# Around One Isoleucine: A Nanobody Meets a YkgJ Family Protein

One isoleucine near the end of the target chain sits at the middle of this story. It is a greasy side chain on a helix, with acidic residues on another helix close by, so a binder has to suit both oil and charge. The target is a YkgJ family cysteine cluster protein from Myxococcia, and the binder is a nanobody, a single antibody domain that grips mainly through three loops, CDR1, CDR2 and CDR3. Nothing here was measured: the structures and every binding effect are computational predictions.

Target sequence: MTFDCQACGACCCNPRENRAEGYRDYVLVEPGARLLRRLRILDRYTVVNAQGERHLKLAGNDERCAALEGSLGKRVRCAIYRDRPAGCRKIEPGDARCLIARADYGLP

Starting nanobody: QVQLVESGGGLVQAGGSLRLSCAASGSTFSRYIMGWYRQAPGKQRDFLAVILRGGTPLYADSVKGRFTISRDNAKNTAYLQMNSLKVEDTAVYYCAAFLRRGLGQDYWGQGTQVTVSS

Predicted starting complex, target first:
């Protein structure tokens, strides 16, 4: 099966298990991440938790990444693609995390 | 921290079956998603299957119908039952453990060789 990430977006959404537990610290913005140098957009796309750890901001009832633009399962893009944290870069189309995320959101 | 050891690899004729085991020690096994991967010489590591904490399996298209992943949380072990093996399945097979929430560290076993002869 060919995976088109711009027609999907599932792995940019908080996993179902996290949502069920009220856990929102999904994608850590690691020390040294390129995004940390983009000072104009940090508050727009990240949040700092009570422990001082920075994570990608989640938005909406579906808890999607604030940087994910468009409609899940139809057409999406990442507004910060070139500056994605390491967690986002680890997810390859068709790998374990990709398939798990697609199953969460009912996407083929 | 979790440590993973694969076993059950070996030589098998095409059409045959093997059952791989992945024994985990260390941290709480039941919190991890367990996966199986393989890598043939000169190729990238291929995803095969994962089994979620609650036992729901997900498979790559290439092995769907032939391979079955399972887990036994009481024994801290994941399994890969491989049926209808083909020469193309020859590879080193790795198990992996990872957490779904956030950037948990991925843990990998040392690998076990599976060789399928014609």
């Amino acid at each position: 099966m060919t995976f088109d990430c711009q027609a999907c977006g599932a792995c940019c959404c908080n996993p179902r298990e996290n949502r069920a537990e009220g856990y929102r610290d999904y994608v850590l913005v690691e020390p040294g991440a390129r995004l940390l140098r983009r000072l104009r957009i940090l508050d727009r796309y990240t949040v700092v938790n009570a422990q001082g750890e920075r994570h990608l901001k989640l938005a909406g009832n579906d808890e999607r990444c604030a940087a994910l633009e468009g409609s899940l399962g139809k057409r999406v893009r990442c507004a910060i693609y070139r500056d994605r944290p390491a967690g986002c870069r680890k997810i390859e189309p068709g790998d374990a995390r990709c398939l798990i995320a697609r199953a969460d959101y009912g996407l083929p | 921290q979790v440590q993973l050891v694969e076993s059950g690899g070996g030589l098998v004729q095409a059409g045959g079956s093997l059952r791989l085991s992945c024994a985990a020690s260390g941290s709480t096994f039941s919190r991890y998603i367990m996966g199986w991967y393989r890598q043939a010489p000169g190729k990238q590591r291929d995803f095969l299957a994962v089994i979620l904490r609650g036992g729901t399996p997900l498979y790559a298209d290439s092995v769907k119908g032939r391979f079955t992943i399972s887990r036994d949380n009481a024994k801290n072990t994941a399994y890969l039952q491989m049926n209808s093996l083909k020469v193309e399945d020859t590879a080193v097979y790795y198990c992996a453990a990872f957490l779904r929430r956030g950037l948990g560290q991925d843990y990998w076993g040392q690998g076990t060789q599976v060789t399928v002869s014609s």

Residues are counted straight along each chain, not by an antibody numbering scheme. The isoleucine is the target's I100. In the starting model, the binder's I33, V50, L52, L58, F98 and R100 all pressed against it. The acidic side was met by two binder arginines: R53 paired with the target's E17 and E21, and R101 with E21. The binder's D106 paired with the target's R97. Each mutant below was compared with the reference, meaning the best design so far.

1. The first mutant combined L58I in CDR2 with R100W in CDR3. Its engagement with the target was predicted to remain steady, so the starting design stayed the reference. The binder's L58 had rested on the target's I100 and A103; I58 touched L99 and I100 instead. R100 had packed on P15 and I100 and paired with D104, while W100 lay against P15 and R97. The tryptophan gave up a charge pair, but its broad ring may have made up for that with surface contact.

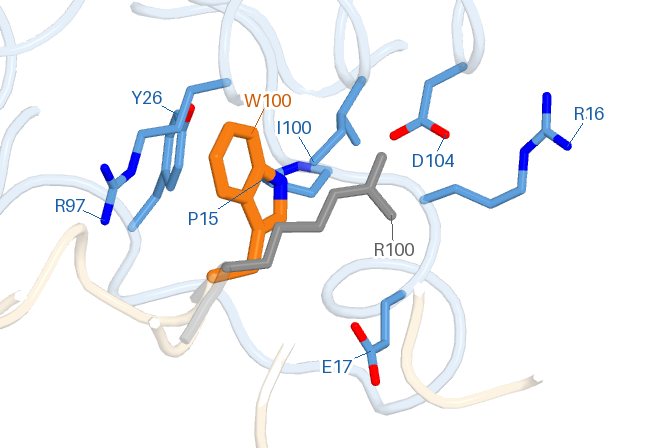
Close-up of R100W with the target's P15, R97, I100 and D104 among the residues drawn; the old side chain is gray, the new one orange and the target blue. The close-ups each come from a single predicted structure, whose polar contacts are dashed; only those that persist from model to model count as bonds in the text.

2. Next came G102N, a single swap in CDR3. In this mutant the predicted interaction with the target was strengthened, and N102 was carried into the reference. Glycine has no side chain, and G102 had offered only a backbone-to-backbone hydrogen bond with the target's Y26. N102 hydrogen-bonded to Y23 and to the backbone of D25, while its own backbone bonded to R97. A polar side chain probably suited this polar stretch of the target better than none.

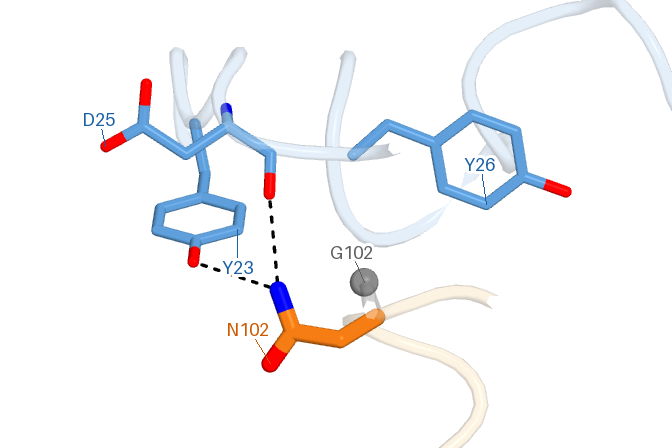
Close-up of G102N beside the target's Y23, D25 and Y26.

3. The next mutant carried F98W and R101F, both in CDR3. With the two swaps made together, binding was predicted to be compromised, and the reference stood. F98 had packed on the target's A96, R97 and I100, but W98 kept only A96. R101 had paired with E21, packed on Y23 and bonded through its backbone to N18; F101 turned to P15, R97 and I100. Losing a positive charge beside an acidic residue may have contributed, though the pair can't be separated.

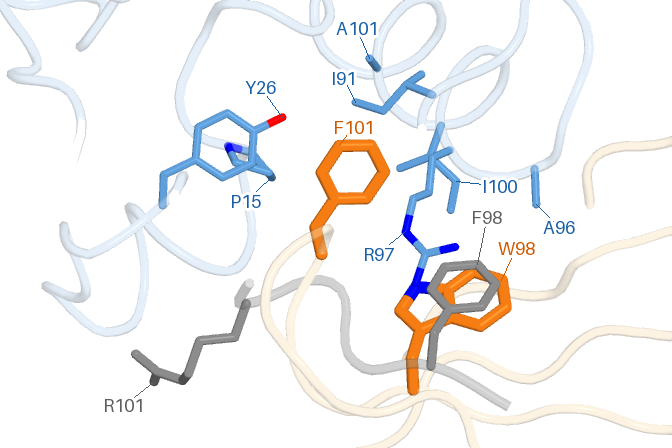
Close-up of F98W and R101F with the target's P15, A96, R97 and I100 among the residues drawn.

4. Let's talk about V50I, a CDR2 swap that adds a single carbon. It was predicted to hurt binding to the target, so V50 stayed in the reference. Before and after, the residue packed on the target's A96 and I100, so the contacts themselves don't explain the drop. One possibility is that the slightly larger side chain was a tighter fit in a spot valine already filled.

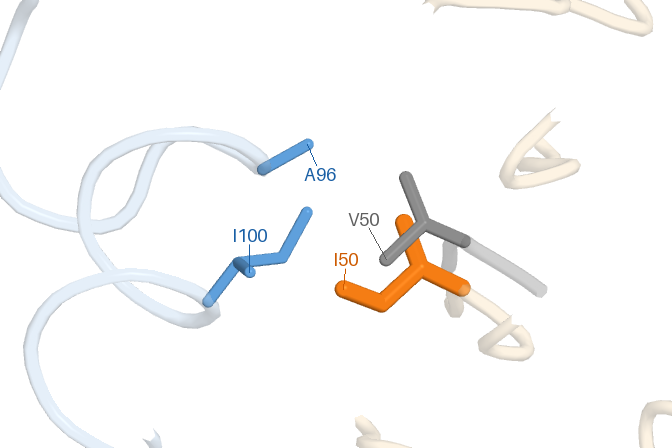
Close-up of V50I against the target's A96 and I100.

5. L103F exchanged one greasy CDR3 side chain for a larger, aromatic one. When it was introduced into the reference, predicted binding held steady, and the reference did not change. L103 had packed on the target's Y26, V27, G87, I91 and R97, and F103 covered the same five residues. What disappeared was a backbone-to-backbone hydrogen bond with Y26. The preserved greasy contact may be why that loss cost so little.

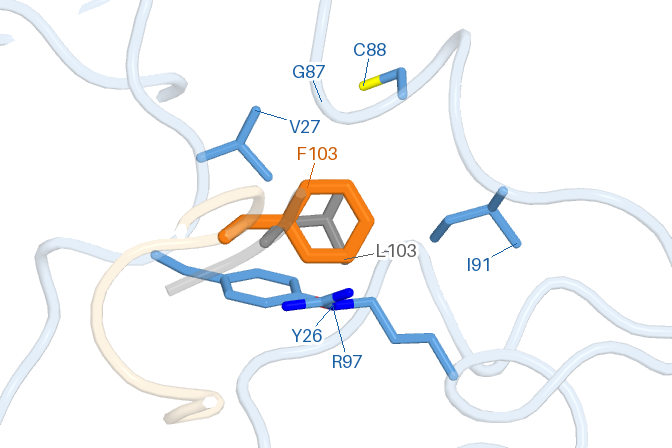
Close-up of L103F with the target's Y26, V27, G87, I91 and R97 among the residues drawn.

6. F98N put a small polar side chain in CDR3 where an aromatic ring had been. Its predicted effect on binding was negative, and F98 remained in the reference. The phenylalanine had lain across the target's A96, R97 and I100, whereas N98 kept only a faint touch on R97. The neighboring binder residue L99 also lost its backbone hydrogen bond to R97. Asparagine is a poor partner for a greasy surface, which probably accounts for part of the decline.

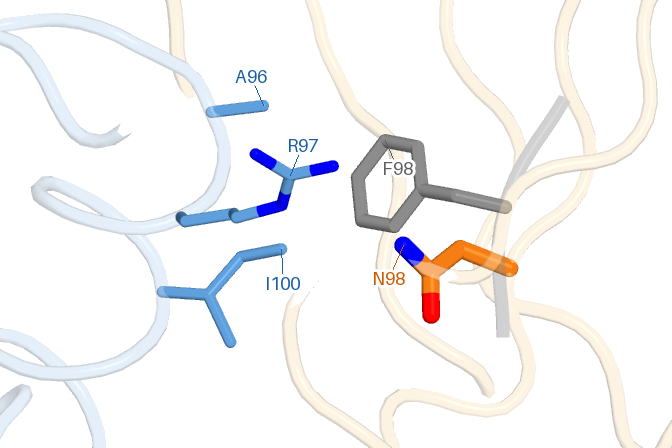
Close-up of F98N with the target's A96, R97 and I100.

7. V50L returned to the CDR2 valine, this time with leucine. The mutant's engagement with the target was predicted to fade badly, and V50 stayed once more. The valine had rested on the target's A96 and I100. With L50, the model did not settle on a dependable arrangement of the two proteins, so there are no new contacts to read. Leucine, like isoleucine, is bulkier than valine, and extra size at this position may be the trouble.

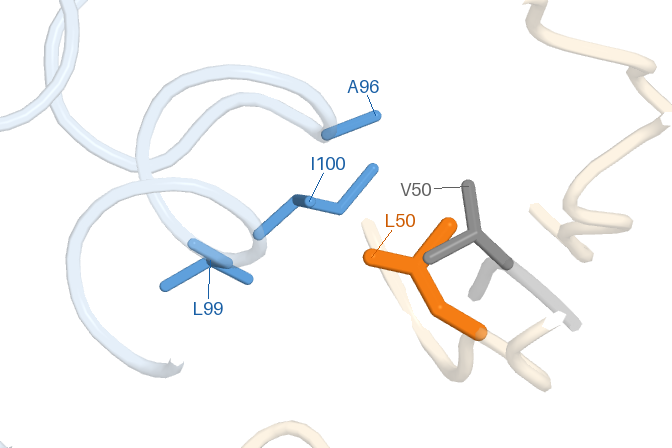
Close-up of V50L near the target's A96, L99 and I100.

8. This mutant paired L58Y in CDR2 with N102S in CDR3. The predicted interaction with the target was preserved, with no gain to carry forward. Y58 packed on the target's I100 and A103, where L58 had touched L99 and I100. S102 kept the hydrogen bonds to Y23 and the backbone of D25 but lost the backbone one to R97. Elsewhere, the binder's Y37 gained a bond to D95 as F98 let go of I100. Serine is polar like asparagine, which fits the bonds it kept.

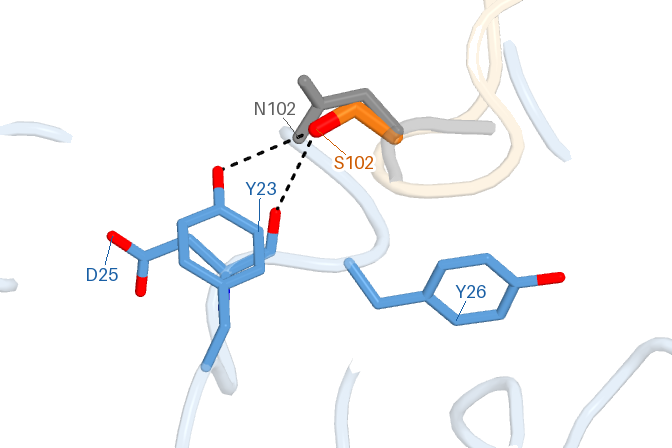
Close-up of N102S beside the target's Y23, D25 and Y26.

9. Y59W, at the edge of CDR2, was joined by R101P in CDR3. With both swaps made, binding was predicted to improve, and W59 and P101 entered the reference. Residue 59 only grazed the target's L99 before and after. R101 gave up its pairing with E21, and P101 packed on P15, E17 and I100. The whole binder also settled differently, bringing its R31 and R53 into charge pairs with E21. Those new pairs may have repaid the lost one, but the two swaps were never tested apart.

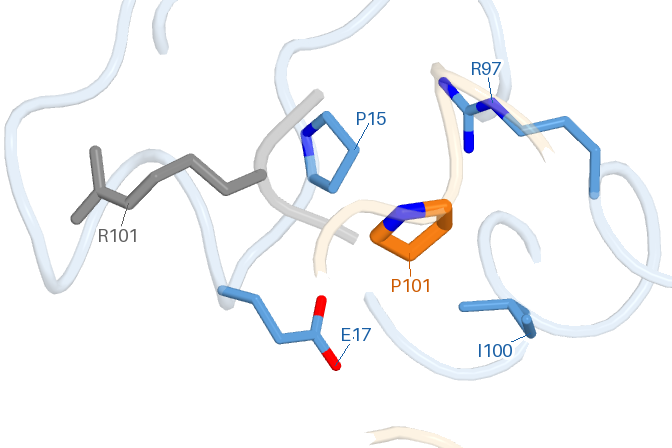
Close-up of R101P, with the old binder laid onto the new pose and the target's P15, E17, R97 and I100 drawn.

10. Let's talk about R53N in CDR2 together with F98N in CDR3. The pair was predicted to hurt binding severely, and the reference was kept. R53 had packed on the target's E17 and paired with E21; N53 just brushed E17. Residue 98, since the binder's shift, had no lasting contact either as phenylalanine or as asparagine. Asparagine carries no charge to answer the acidic residues, a likely part of the loss, although F98N was present too.

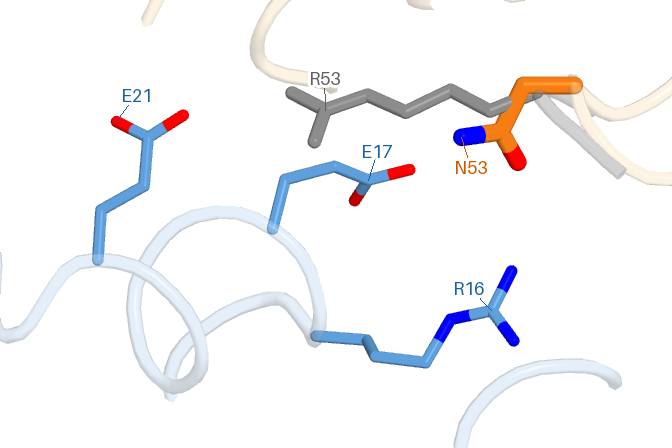
Close-up of R53N with the target's R16, E17 and E21.

11. R100Q and N102H changed two CDR3 residues at once. When they were introduced into the reference, predicted binding declined steeply, so neither was kept. In the shifted arrangement, R100 had become the partner of the target's E21, also bonding to N18 and packing on Y23. Q100 kept N18 and Y23 and added P15, but lost the charge pair. H102 exchanged bonds to N18 and the Y26 backbone for one to the C11 backbone. The missing positive charge probably mattered, though H102 may share the blame.

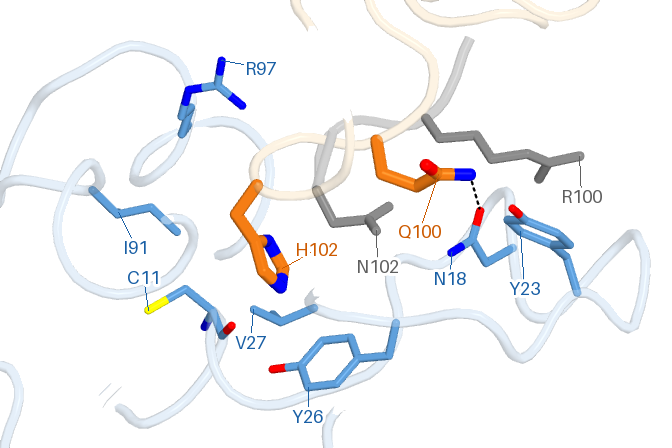
Close-up of R100Q and N102H with the target's C11, N18, Y23 and Y26 among the residues drawn.

12. L99G removed a whole side chain from CDR3. Its predicted effect on binding was negative, and the binder's L99 stayed. That leucine had barely met the target's E17, while G99 gained a backbone hydrogen bond to R97. Farther off, the binder's L52 and L58 lost their packing on I100, and R53 switched its charge pair from E21 to E17. The weaker greasy contact may be part of the answer, but why this swap would cause it isn't clear.

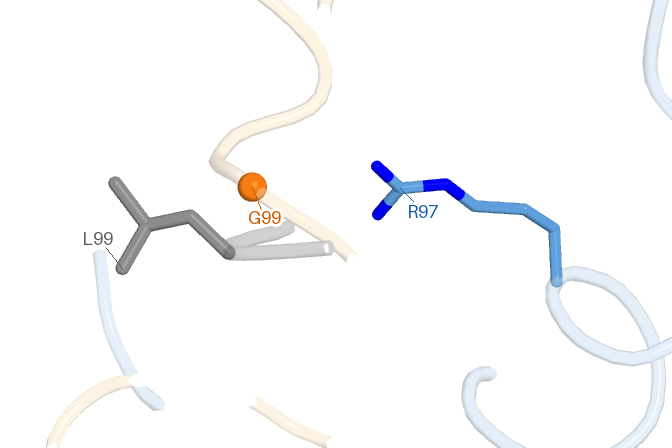
Close-up of L99G, with the old binder laid onto the new pose and the target's R97 drawn.

13. R100Y and N102F placed two aromatic rings in CDR3. The mutant's engagement with the target was predicted to fade sharply, leaving the reference as it was. Y100 packed on the target's P15, R97, I100 and A101, but could not replace the arginine's charge pair with E21. F102 packed on V27, G87, I91 and R97, and the hydrogen bond to N18 was gone. The binder also shifted its seat. Added greasy contact apparently did not compensate for the lost charge and polar bonds, whichever swap weighed more.

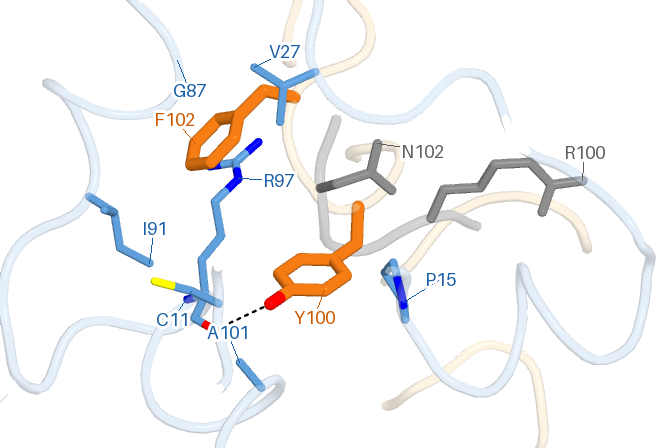
Close-up of R100Y and N102F with the target's P15, V27, I91, R97 and A101 among the residues drawn.

14. R53G in CDR2 came with P101L in CDR3. In this mutant the predicted interaction with the target was weakened by a wide margin, and both original residues stayed. G53 had no side chain to reach the target's E17 or E21. L101 held P15 and picked up Y26, but lost E17 and I100. The binder moved again, and its R31 dropped its pairing with E21. Less positive charge near the acidic helix is a plausible cause, with the share due to P101L unknown.

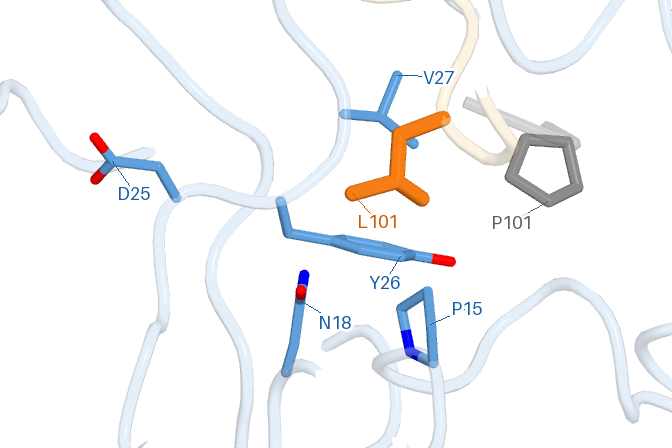
Close-up of P101L, with the old binder laid onto the new pose and the target's P15, N18 and Y26 among the residues drawn.

15. F98I traded the CDR3 phenylalanine for a smaller greasy residue. With this swap made, binding was predicted to improve, and I98 joined the reference. The contacts say little about why: F98 had no lasting hold on the target, and I98 only skimmed I100. The binder's R53 even lost its charge pair with E21. Perhaps a smaller side chain simply fit better here, but that remains a guess.

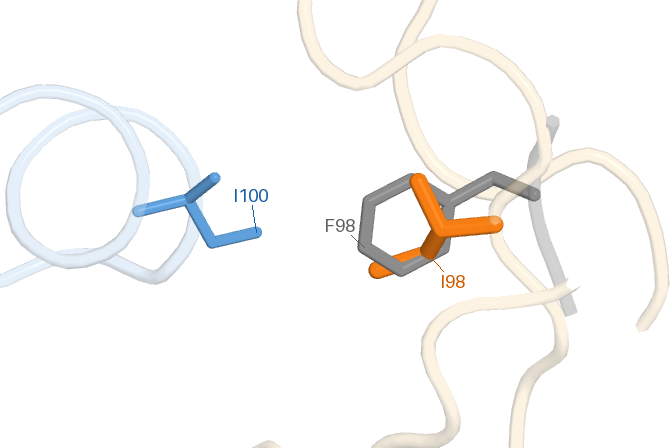
Close-up of F98I beside the target's I100.

16. Let's talk about L58R, which put a positive charge into the greasy part of CDR2. It was predicted to hurt binding heavily, and L58 was retained. The leucine had nestled against the target's L99, I100 and A103. R58 paired with E17 instead, but also came near R16, another positive charge, and the binder took up a different position. Swapping a greasy contact for a charge with mixed company was probably a poor exchange.

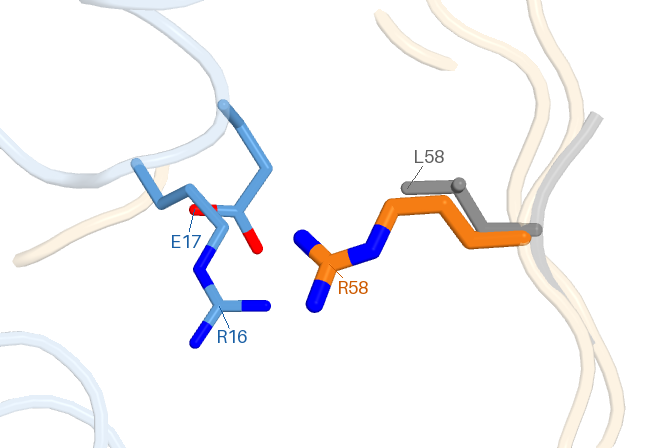
Close-up of L58R, with the old binder laid onto the new pose and the target's R16 and E17 drawn.

17. G54S was combined with L58R, both in CDR2. When the pair was introduced into the reference, predicted binding declined severely, and neither swap was kept. Residue 54 had no steady contact as glycine or serine. R58 still packed on the target's L99 and A103 and bonded to the backbone of L107, but its contact with I100 was gone. R53 regained its pair with E21, to no overall benefit. A charged side chain again seems ill suited to this greasy patch.

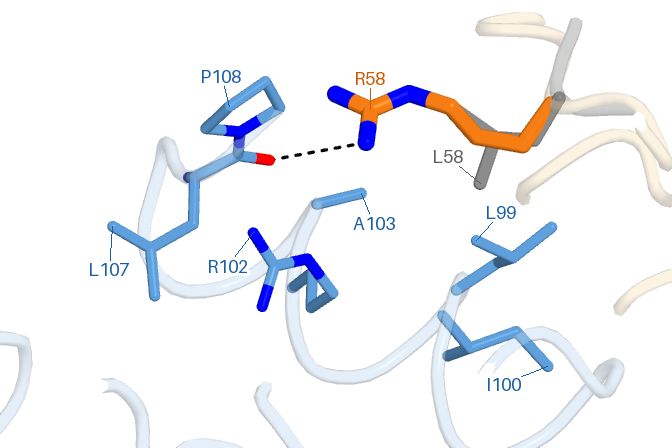
Close-up of L58R with the target's L99, I100, A103 and L107 among the residues drawn.

18. L99G was then tried again in CDR3, now alongside I98. Its predicted effect on binding was strongly negative, so the binder's L99 stayed. The leucine had no steady contact to lose, and G99 again gained a backbone hydrogen bond to the target's R97. Meanwhile P101 let go of I100, and N102 lost its packing on P15 and its bond to the Y26 backbone. Those losses fit the decline, but the contacts don't show how the glycine led to them.

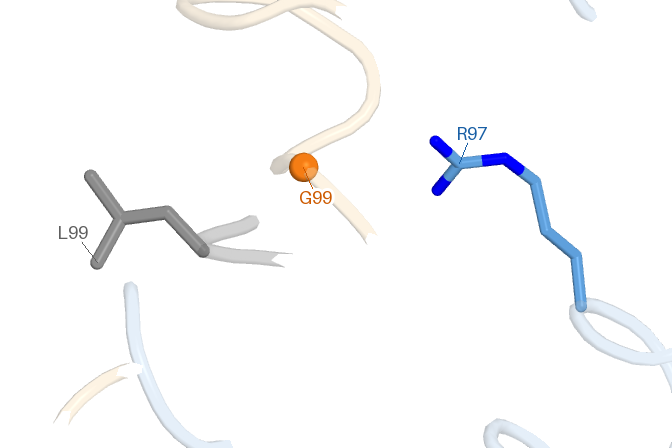
Close-up of L99G with the target's R97.

The best design overall was therefore the mutant from paragraph 15, carrying Y59W, F98I, R101P and G102N. It was predicted to bind far better than the starting nanobody, with moderate confidence in the modelled interface.

Final nanobody: QVQLVESGGGLVQAGGSLRLSCAASGSTFSRYIMGWYRQAPGKQRDFLAVILRGGTPLWADSVKGRFTISRDNAKNTAYLQMNSLKVEDTAVYYCAAILRPNLGQDYWGQGTQVTVSS

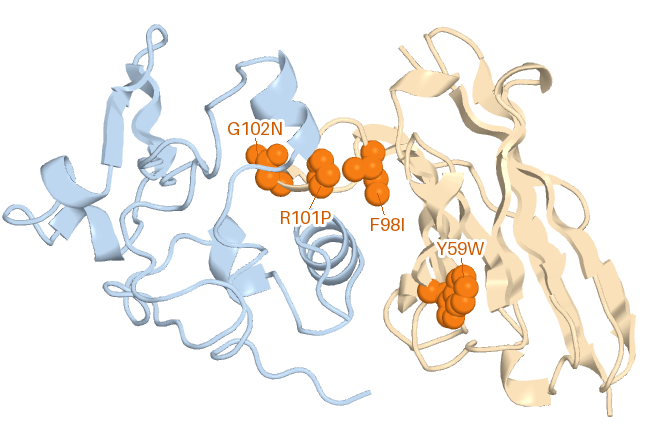
The whole final complex, with the target pale blue, the binder pale orange and the side chains that differ from the start shown as orange spheres.

What does this target want from a binder? Around its I100, the predictions favor snug, greasy side chains. The binder's I33, V50, L52 and L58 supplied them in the final model. At 50, valine did better than either larger alternative. At 58, isoleucine and tyrosine were tolerated, each alongside another swap, but arginine was strongly disfavored. At 98, isoleucine looked best and asparagine poor; tryptophan was tried only with a second change.

Near the target's E17 and E21, the predictions favor positive charge. In the final model the binder's R53 paired with E17, while R31 and R100 paired with E21. Removing the charge at 53, or at 100 once the binder had shifted, went with large losses, but always alongside another swap. Before that shift, R100W made little difference.

At 102, a small polar side chain suits the stretch around the target's N18 and Y26. Asparagine helped by itself, and serine roughly held its ground beside L58Y; histidine and phenylalanine fell only in company with the loss of R100. Proline at 101 arrived with W59, so its own value is unproven. Leucine at 99 is worth keeping, even though its contacts don't explain why, while 103 accepted either leucine or phenylalanine.

The things to avoid, then, are charge in the greasy patch, extra bulk at 50, and giving up the arginines that face the acids. A new contact is not enough in itself: several mutants gained one and were still predicted to bind worse.